# Fitting a nanobody to an acidic and aromatic patch on a BrnT toxin

A protein surface that mixes carboxylates, amides and aromatic rings makes competing demands on a binder. Its polar groups need partners to replace the water they lose, while its rings favor close nonpolar contact. Such a patch, on a BrnT family toxin from Actinomycetes, was the target of this nanobody.

Target sequence: MGSPADAEFLEIDERNELHITKHGITAAELEQVFENYPVWAPNRRGRTATYLMVGRTFGGRPVIAAVFYDEMRRVVRPISVRECTQAEINKWL

Starting nanobody: QVQLQESGGGLVQPGGSLRLSCIASGRTSSIASTGWFRQVPGKERTFVSGIGWRGGIAYYVNSVKGRFTISRDRAKNTVYLQMNSLKPEDTAVYYCAAMVGPFAYDYWGQGTQVTVSS

Here is the predicted structure of the unmutated complex.
Amino acid sequence: MGSPADAEFLEIDERNELHITKHGITAAELEQVFENYPVWAPNRRGRTATYLMVGRTFGGRPVIAAVFYDEMRRVVRPISVRECTQAEINKWL
Amino acid sequence: QVQLQESGGGLVQPGGSLRLSCIASGRTSSIASTGWFRQVPGKERTFVSGIGWRGGIAYYVNSVKGRFTISRDRAKNTVYLQMNSLKPEDTAVYYCAAMVGPFAYDYWGQGTQVTVSS
Repeated sequence: MGSPADAEFLEIDERNELHITKHGITAAELEQVFENYPVWAPNRRGRTATYLMVGRTFGGRPVIAAVFYDEMRRVVRPISVRECTQAEINKWL
Repeated sequence: QVQLQESGGGLVQPGGSLRLSCIASGRTSSIASTGWFRQVPGKERTFVSGIGWRGGIAYYVNSVKGRFTISRDRAKNTVYLQMNSLKPEDTAVYYCAAMVGPFAYDYWGQGTQVTVSS
């Protein structure tokens, strides 16, 4: 059973960048979160193969993202991204 | 569990260069990323640059982009900050810090003074 923690690549391109950055998190910041050993959890409100990626940028900014995990390609593709609430920081970080 | 030691600070003229080093020891396999911060007296520490230990992805705040380069030598557990084209505004105490997993920076070095003046 594949885990998004095994993902090798975070897929951000021109087609999804505007959507995922609408809450003020840049693509570069999200790449940092992916690199920075984030917490992975099933997204129980989402479809199969959707997960939460929760972590921090190198500057310490707390970020939560819903992602789709393509197990065959070992790629995660962000669906939505925002800064964590304080409750989410307390729960995950 | 993780100890950090900075070195390489000093006094330079505007336009000069310095290279800071941050040597990590202890449970270094747990480090996710290393960041450089700087602090001017009376103000909070501010982030300057960071690098991931897994993939070596580097990030810089806009004010230093193009002038500073962060890098790592995994064999030596050392992170470097090459600072070129230094300006008086870069004068500060520079600290390295380590993040273990996705948590806040819990491990800090002692700081090294960088002074840029004519």

Residues are numbered sequentially along each chain, not by an antibody scheme. All structures and binding changes were computed from a model of each variant's interface, not measured. Each mutant was made from, and compared with, the best design so far, called the working design.

## Methionine 99 to histidine, proline 102 to glutamine

In the binder's CDR3 loop, Met99 lay against target Arg56, while Pro102 touched target Leu93 and hydrogen-bonded to Arg56 through its backbone. With histidine and glutamine there, the binder was expected to bind far less tightly. His99 hydrogen-bonded to target Asn36 and Gln102 met target Val39, but the old contacts vanished, suggesting that the loop had shifted unfavorably.

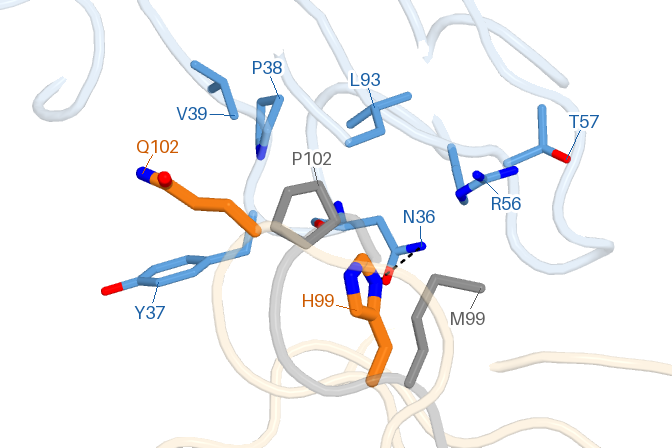
Gln102 and His99 near target Asn36, Val39, Arg56 and Leu93, with old side chains gray, new ones orange and target residues blue. Throughout, dashed lines are the polar contacts of just the one model drawn; the discussion ignores those that don't recur across predictions.

## Glycine 52 to serine, arginine 54 to threonine

In CDR2, Gly52 grazed target Glu35 and Phe58. Binder Arg54 formed a salt bridge with Glu35 and also contacted target Phe34 and Tyr37. The serine and threonine form was predicted to grip far less tightly. It had no reliable docked position; crowding at 52 or the shorter reach of threonine could have been responsible.

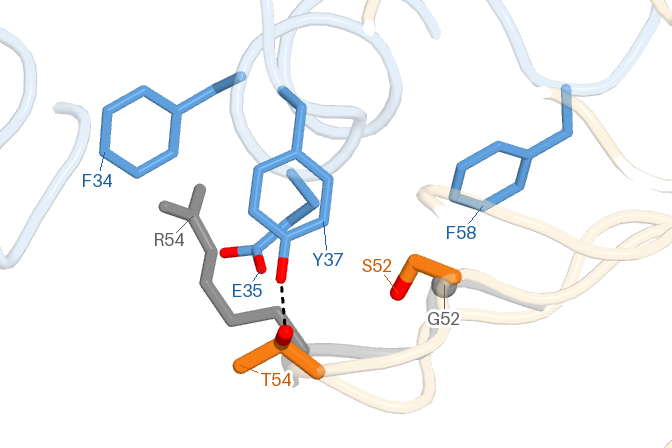
Thr54 and Ser52 with target Phe34, Glu35, Tyr37 and Phe58.

## Glycine 55 to histidine, tyrosine 105 to methionine

The backbone of binder Gly55 hydrogen-bonded to target Glu35, and Tyr105 in CDR3 rested on target Phe58, bonding to its backbone. Predicted binding stayed about the same. His55 added a hydrogen bond and packing with Glu35, whereas Met105 made no lasting contact, so a gain may have offset a loss.

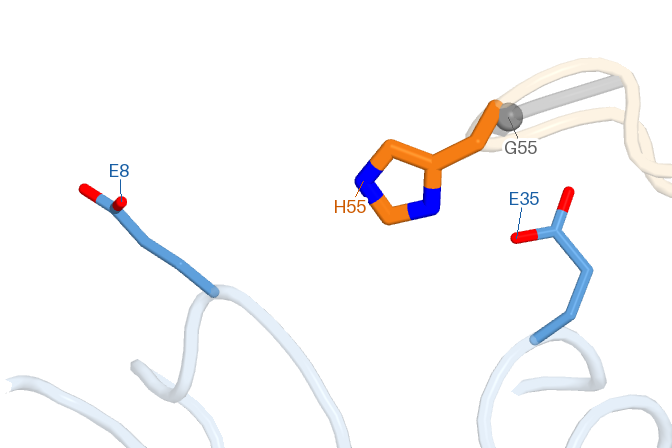
His55 beside target Glu8 and Glu35.

## Glycine 50 to leucine, glycine 52 to glutamate

Both CDR2 glycines lay just within reach of target Phe58, and Gly52 also of target Glu35. With these replacements, the binder was expected to bind much less tightly. The model could not place it with confidence. There may have been no room for side chains, and a new carboxylate could have repelled Glu35.

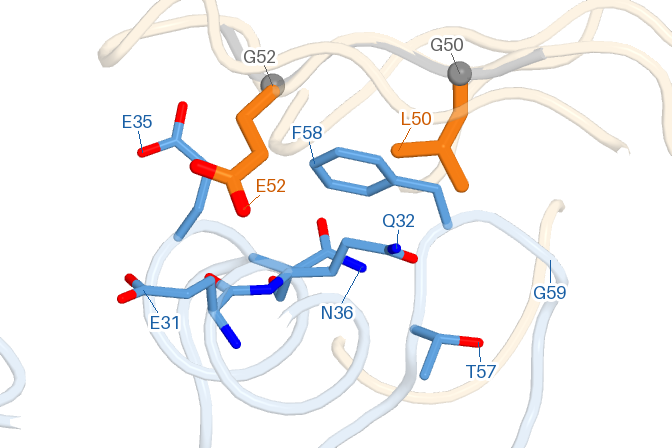
Glu52 and Leu50, laid onto the earlier pose, near target Glu35 and Phe58.

## Serine 33 to methionine, alanine 104 to glutamate

Ser33 in CDR1 hydrogen-bonded to target Asn36 and touched target Phe58; Ala104 in CDR3 only brushed target Arg56. This form was predicted to grip far more weakly. No dependable complex emerged. Methionine was perhaps too long for its space, though the glutamate may have contributed.

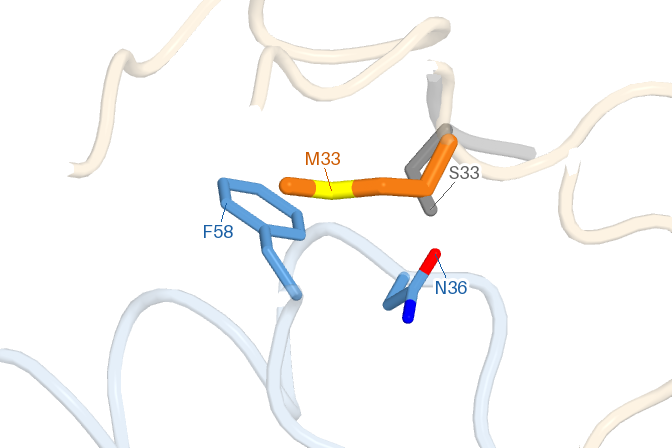
Met33, laid onto the earlier pose, with target Asn36 and Phe58.

## Alanine 32 to serine, glycine 55 to arginine

Ala32 in CDR1 sat against target Asn36 and Tyr37, while binder Gly55 offered target Glu35 only its backbone. Predicted binding went up, and this mutant became the working design. Ser32 added a hydrogen bond to Asn36. Arg55 kept the backbone bond, lay along target Phe34 and Glu35, and formed salt bridges with target Glu31 and Glu35. A long cation plausibly suited this acidic helix.

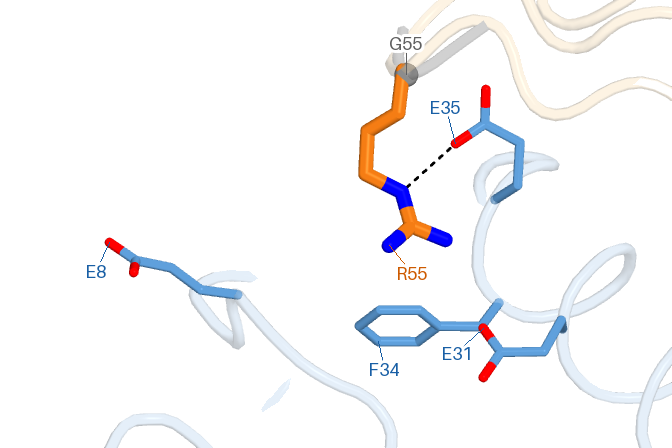
Arg55 among target Glu8, Glu31, Phe34 and Glu35.

## Tyrosine 59 to leucine, proline 102 to tryptophan

Tyr59 in CDR2 leaned on target Gln32 and Phe58. Binder Pro102 now nestled against target Tyr37, Pro38, Gly55 and Leu93. With leucine and tryptophan, the binder was expected to bind far less tightly. Its placement became uncertain, possibly because the bulky indole could not fit where the compact proline had.

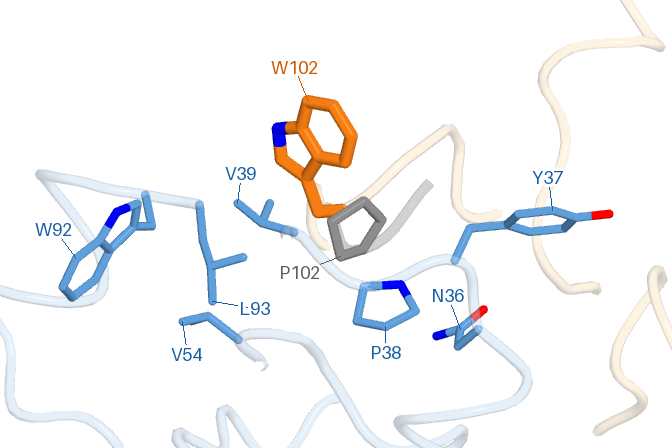
Trp102 amid target Tyr37, Pro38, Trp92 and Leu93.

## Serine 32 to glycine, tryptophan 53 to phenylalanine

Binder Ser32 contacted target Asn36 and Tyr37, and Trp53 in CDR2 skimmed target Glu35. The new form was predicted to grip about as tightly, and was not kept. Neither new residue made more than glancing contact, and binder Arg54 lost its salt bridge. The serine's hydrogen bond thus seemed dispensable, hinting that Arg55 had supplied more of the earlier gain.

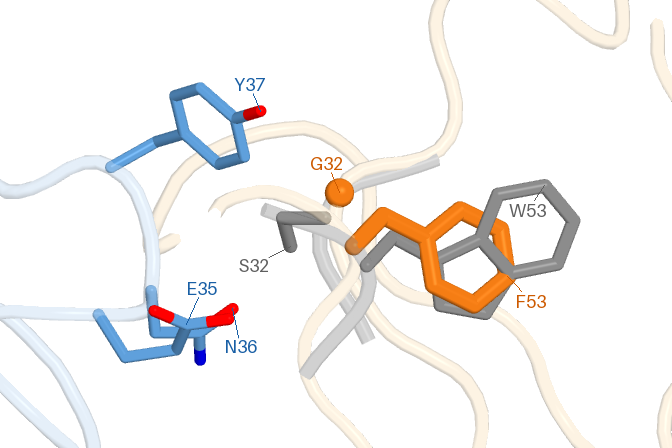
Gly32 and Phe53 near target Glu35, Asn36 and Tyr37.

## Arginine 55 to proline, proline 102 to glycine

Binder Arg55 engaged the target's acidic helix, and Pro102 held the patch around target Tyr37 and Leu93. Predicted binding fell steeply, and no trustworthy arrangement was found. Proline lacks both the charge and the backbone NH that could serve target Glu35, while glycine at 102 removes a packing surface and probably loosened CDR3.

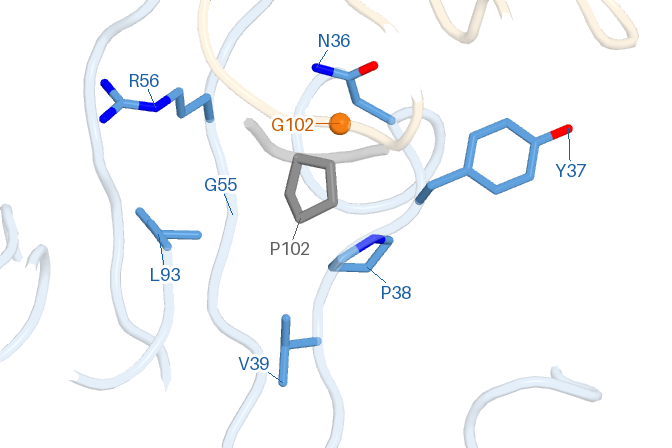
Gly102 facing target Tyr37, Pro38, Arg56 and Leu93.

## Isoleucine 57 to valine, tyrosine 59 to aspartate

In CDR2, Ile57 touched target Glu35, and Tyr59 touched target Gln32 and Phe58. With valine and aspartate, the binder was expected to bind about as tightly, so the working design stood. Asp59 hydrogen-bonded to Gln32, and Val57 reached Phe58 as well as Glu35. These contacts may have compensated for the missing ring and for salt bridges lost by binder Arg54 and Arg55.

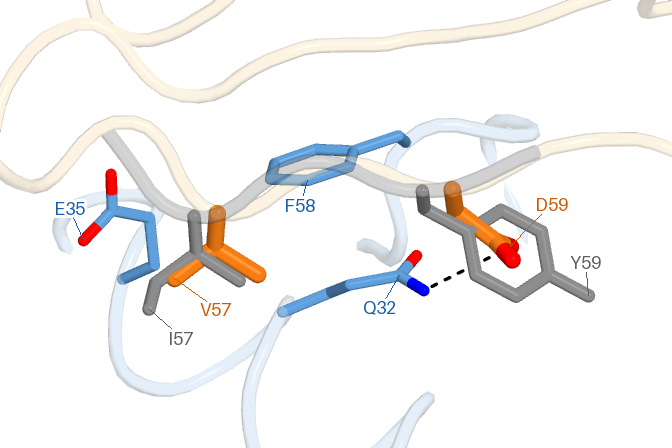
Val57 and Asp59 with target Gln32, Glu35 and Phe58.

## Methionine 99 to glutamate, proline 102 to asparagine

Binder Met99 bordered target Arg56, to which the backbone of Pro102 was hydrogen-bonded. The glutamate and asparagine form was predicted to grip much less tightly. The model settled on no clear complex. Although glutamate might in principle pair with Arg56, these polar side chains probably sacrificed nonpolar contact and the loop's shape.

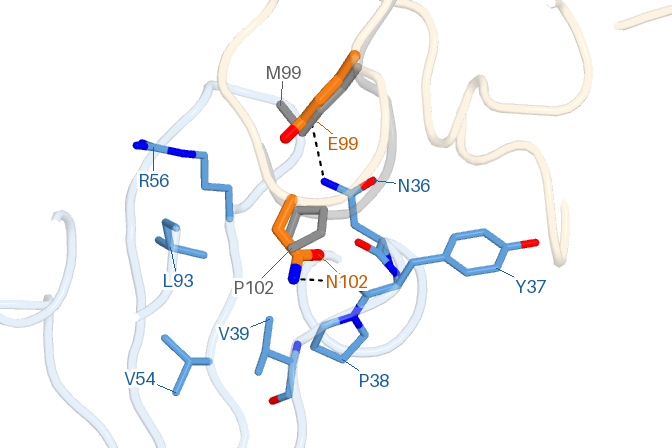
Asn102 and Glu99 near target Tyr37, Arg56 and Leu93.

## Serine 33 to valine, arginine 54 to lysine

Binder Ser33 hydrogen-bonded to target Asn36 beside target Phe58, and Arg54 contacted target Phe34, Glu35 and Tyr37. Predicted binding rose, and both replacements entered the working design. Val33 packed against Asn36 and Phe58. Lys54 retained only the backbone bond to Glu35 and the contact with Tyr37, and binder Arg55 lost its bridge to target Glu31. Since polar contacts declined, a better nonpolar fit at 33 was a plausible but unproven explanation.

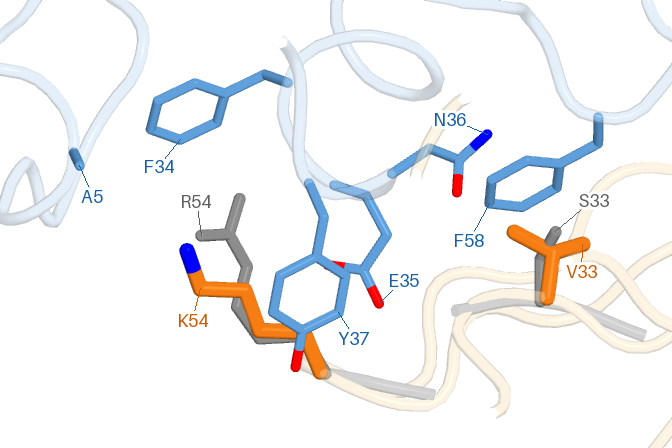
Lys54 and Val33 with target Glu35, Asn36, Tyr37 and Phe58.

## Valine 33 to threonine, glycine 101 to valine

Binder Val33 lay against target Asn36 and Phe58, and Gly101 in CDR3 grazed target Asn36 and Tyr37. With these replacements, the binder was expected to bind far less tightly. Thr33 hydrogen-bonded to Asn36 and Val101 touched Tyr37, but binder Pro102 lost Tyr37 and binder Gly56 lost its backbone bond to target Glu35. The added bulk at 101 may have displaced the loops.

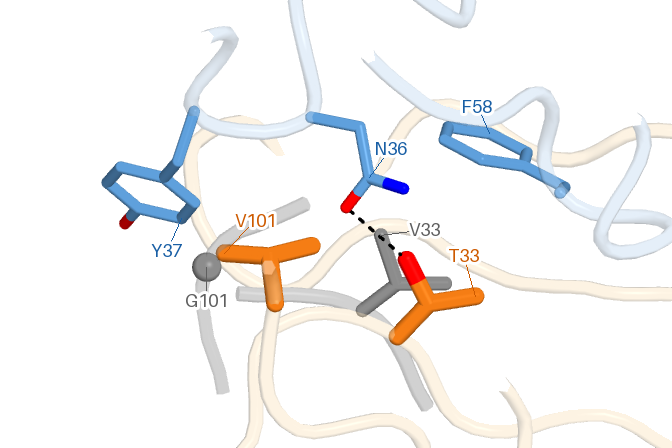
Thr33 and Val101 beside target Asn36, Tyr37 and Phe58.

## Valine 33 to serine, proline 102 to leucine

This mutant again altered binder Val33, next to target Asn36 and Phe58, along with Pro102, next to target Tyr37, Pro38 and Leu93. It was predicted to grip far more weakly. Ser33 regained its hydrogen bond, and Leu102 kept the backbone bond to target Arg56 but exchanged Tyr37 for target Val39. Nonpolar character alone apparently could not replace proline, although losing the valine may also have mattered.

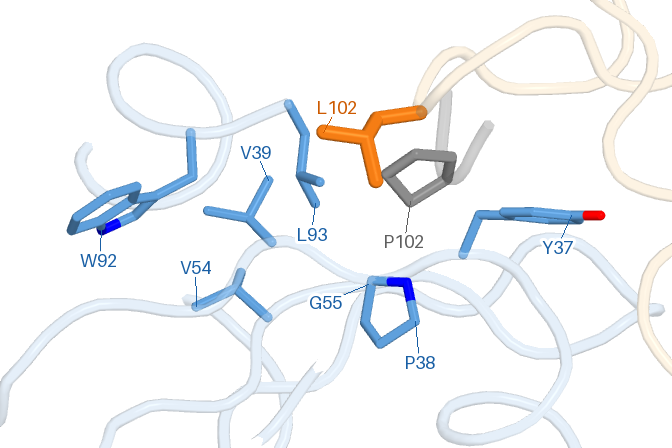
Leu102 among target Tyr37, Pro38, Val39 and Leu93.

## Isoleucine 57 to leucine, alanine 104 to glycine

Binder Ile57 now touched target Glu35 and Phe58, while Ala104 scarcely reached target Arg56. Predicted binding improved, and both replacements were carried forward. Leu57 kept the old contacts and added target Glu31 and Gln32, whereas Gly104 remained marginal. Leucine branches farther from the backbone, which may have fitted the helix better, though glycine could also have eased CDR3 into place.

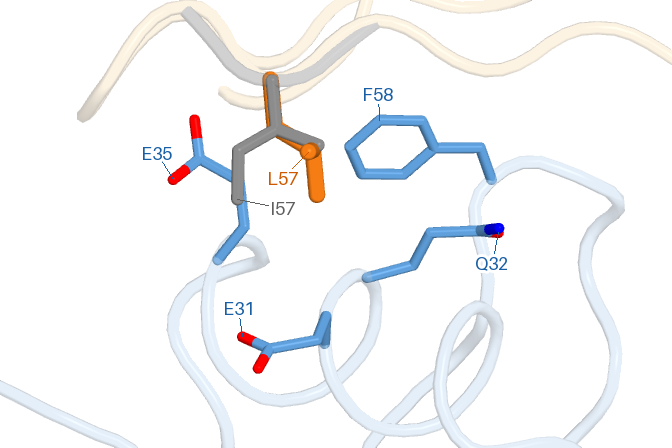
Leu57 with target Glu31, Gln32, Glu35 and Phe58.

## Phenylalanine 103 to valine, tyrosine 105 to tryptophan

In CDR3, Phe103 rested on target Leu93, and Tyr105 on target Phe58. With valine and tryptophan, the binder was expected to bind much less tightly. Val103 no longer reached Leu93, and Trp105 kept the hydrogen bond to Phe58's backbone but not the packing. New polar contacts from CDR2 apparently did not repay these nonpolar losses.

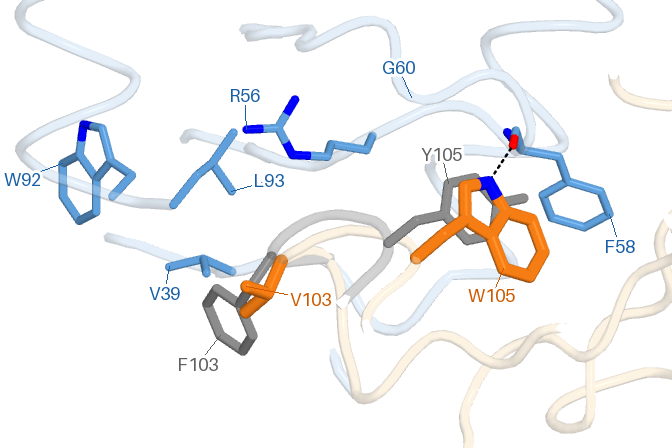
Val103 and Trp105 near target Arg56, Phe58 and Leu93.

## Arginine 55 to tyrosine, tyrosine 105 to serine

Binder Arg55 contacted target Ala7, Phe34 and Glu35, and Tyr105 held target Phe58. This form was predicted to grip far less tightly. Tyr55 preserved the arginine's contacts except the salt bridge to Glu35, and Ser105 made no stable contact. Because an earlier mutant had tolerated losing Tyr105, the missing charge probably contributed.

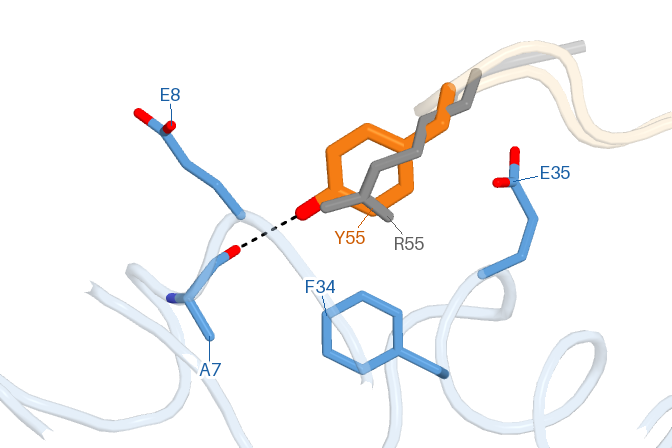
Tyr55 with target Ala7, Glu8, Phe34 and Glu35.

## Glycine 50 to arginine, phenylalanine 103 to leucine

Binder Gly50 lay at the edge of target Phe58, and Phe103 touched target Leu93. Predicted binding dropped sharply, and the model found no convincing way to dock the binder. As with leucine at 50, crowding was a likely cause, but the loss of the ring at 103 could not be separated from it.

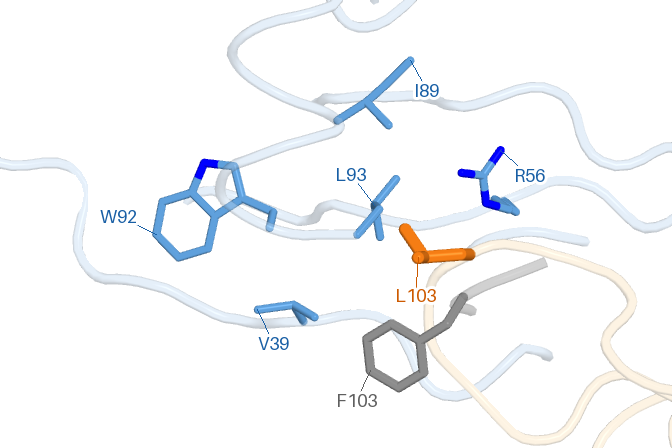
Leu103, laid onto the earlier pose, near target Arg56, Trp92 and Leu93.

## The final design and what the target favored

The best design combined alanine 32 to serine, serine 33 to valine, arginine 54 to lysine, glycine 55 to arginine, isoleucine 57 to leucine and alanine 104 to glycine. It was predicted to bind far more tightly than the starting nanobody, through a confidently modelled interface.

Final nanobody: QVQLQESGGGLVQPGGSLRLSCIASGRTSSISVTGWFRQVPGKERTFVSGIGWKRGLAYYVNSVKGRFTISRDRAKNTVYLQMNSLKPEDTAVYYCAAMVGPFGYDYWGQGTQVTVSS

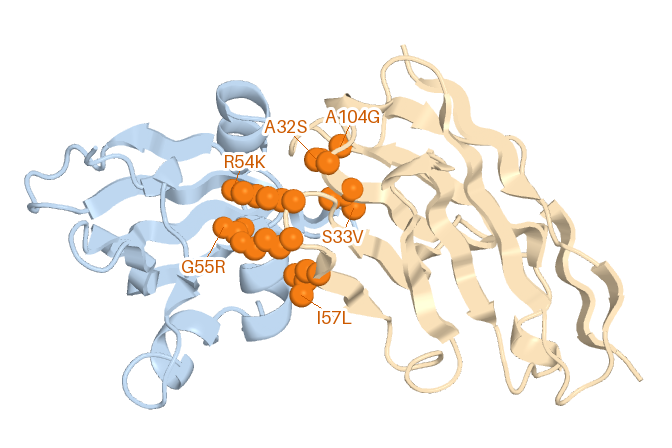
The final complex, with the target pale blue, the binder pale orange and side chains that differ from the start as orange spheres.

Because replacements came in pairs, individual contributions remained inferences. At the target's acidic helix, the predictions favored a CDR2 whose backbone at 54 to 56 hydrogen-bonded to Glu35, with a long cation at 55, leucine at 57 and lysine sufficing at 54. Target Asn36 and Phe58 were best met by a small residue at binder position 32 and a compact nonpolar one at 33. Binder Phe47, in the framework, joined Tyr59 and Tyr105 around Phe58, although each tyrosine could be replaced in one pairing. Near target Tyr37, Arg56 and Leu93, the favored binder residues were proline at 102 and phenylalanine at 103.

The predictions argued against adding side chains to the binder's glycines at 50, 52 and 101, placing glutamate at 99 or 104, and above all replacing Pro102, since every mutant lacking it was expected to bind far more weakly. Extra hydrogen bonds did not reliably help when close packing was given up.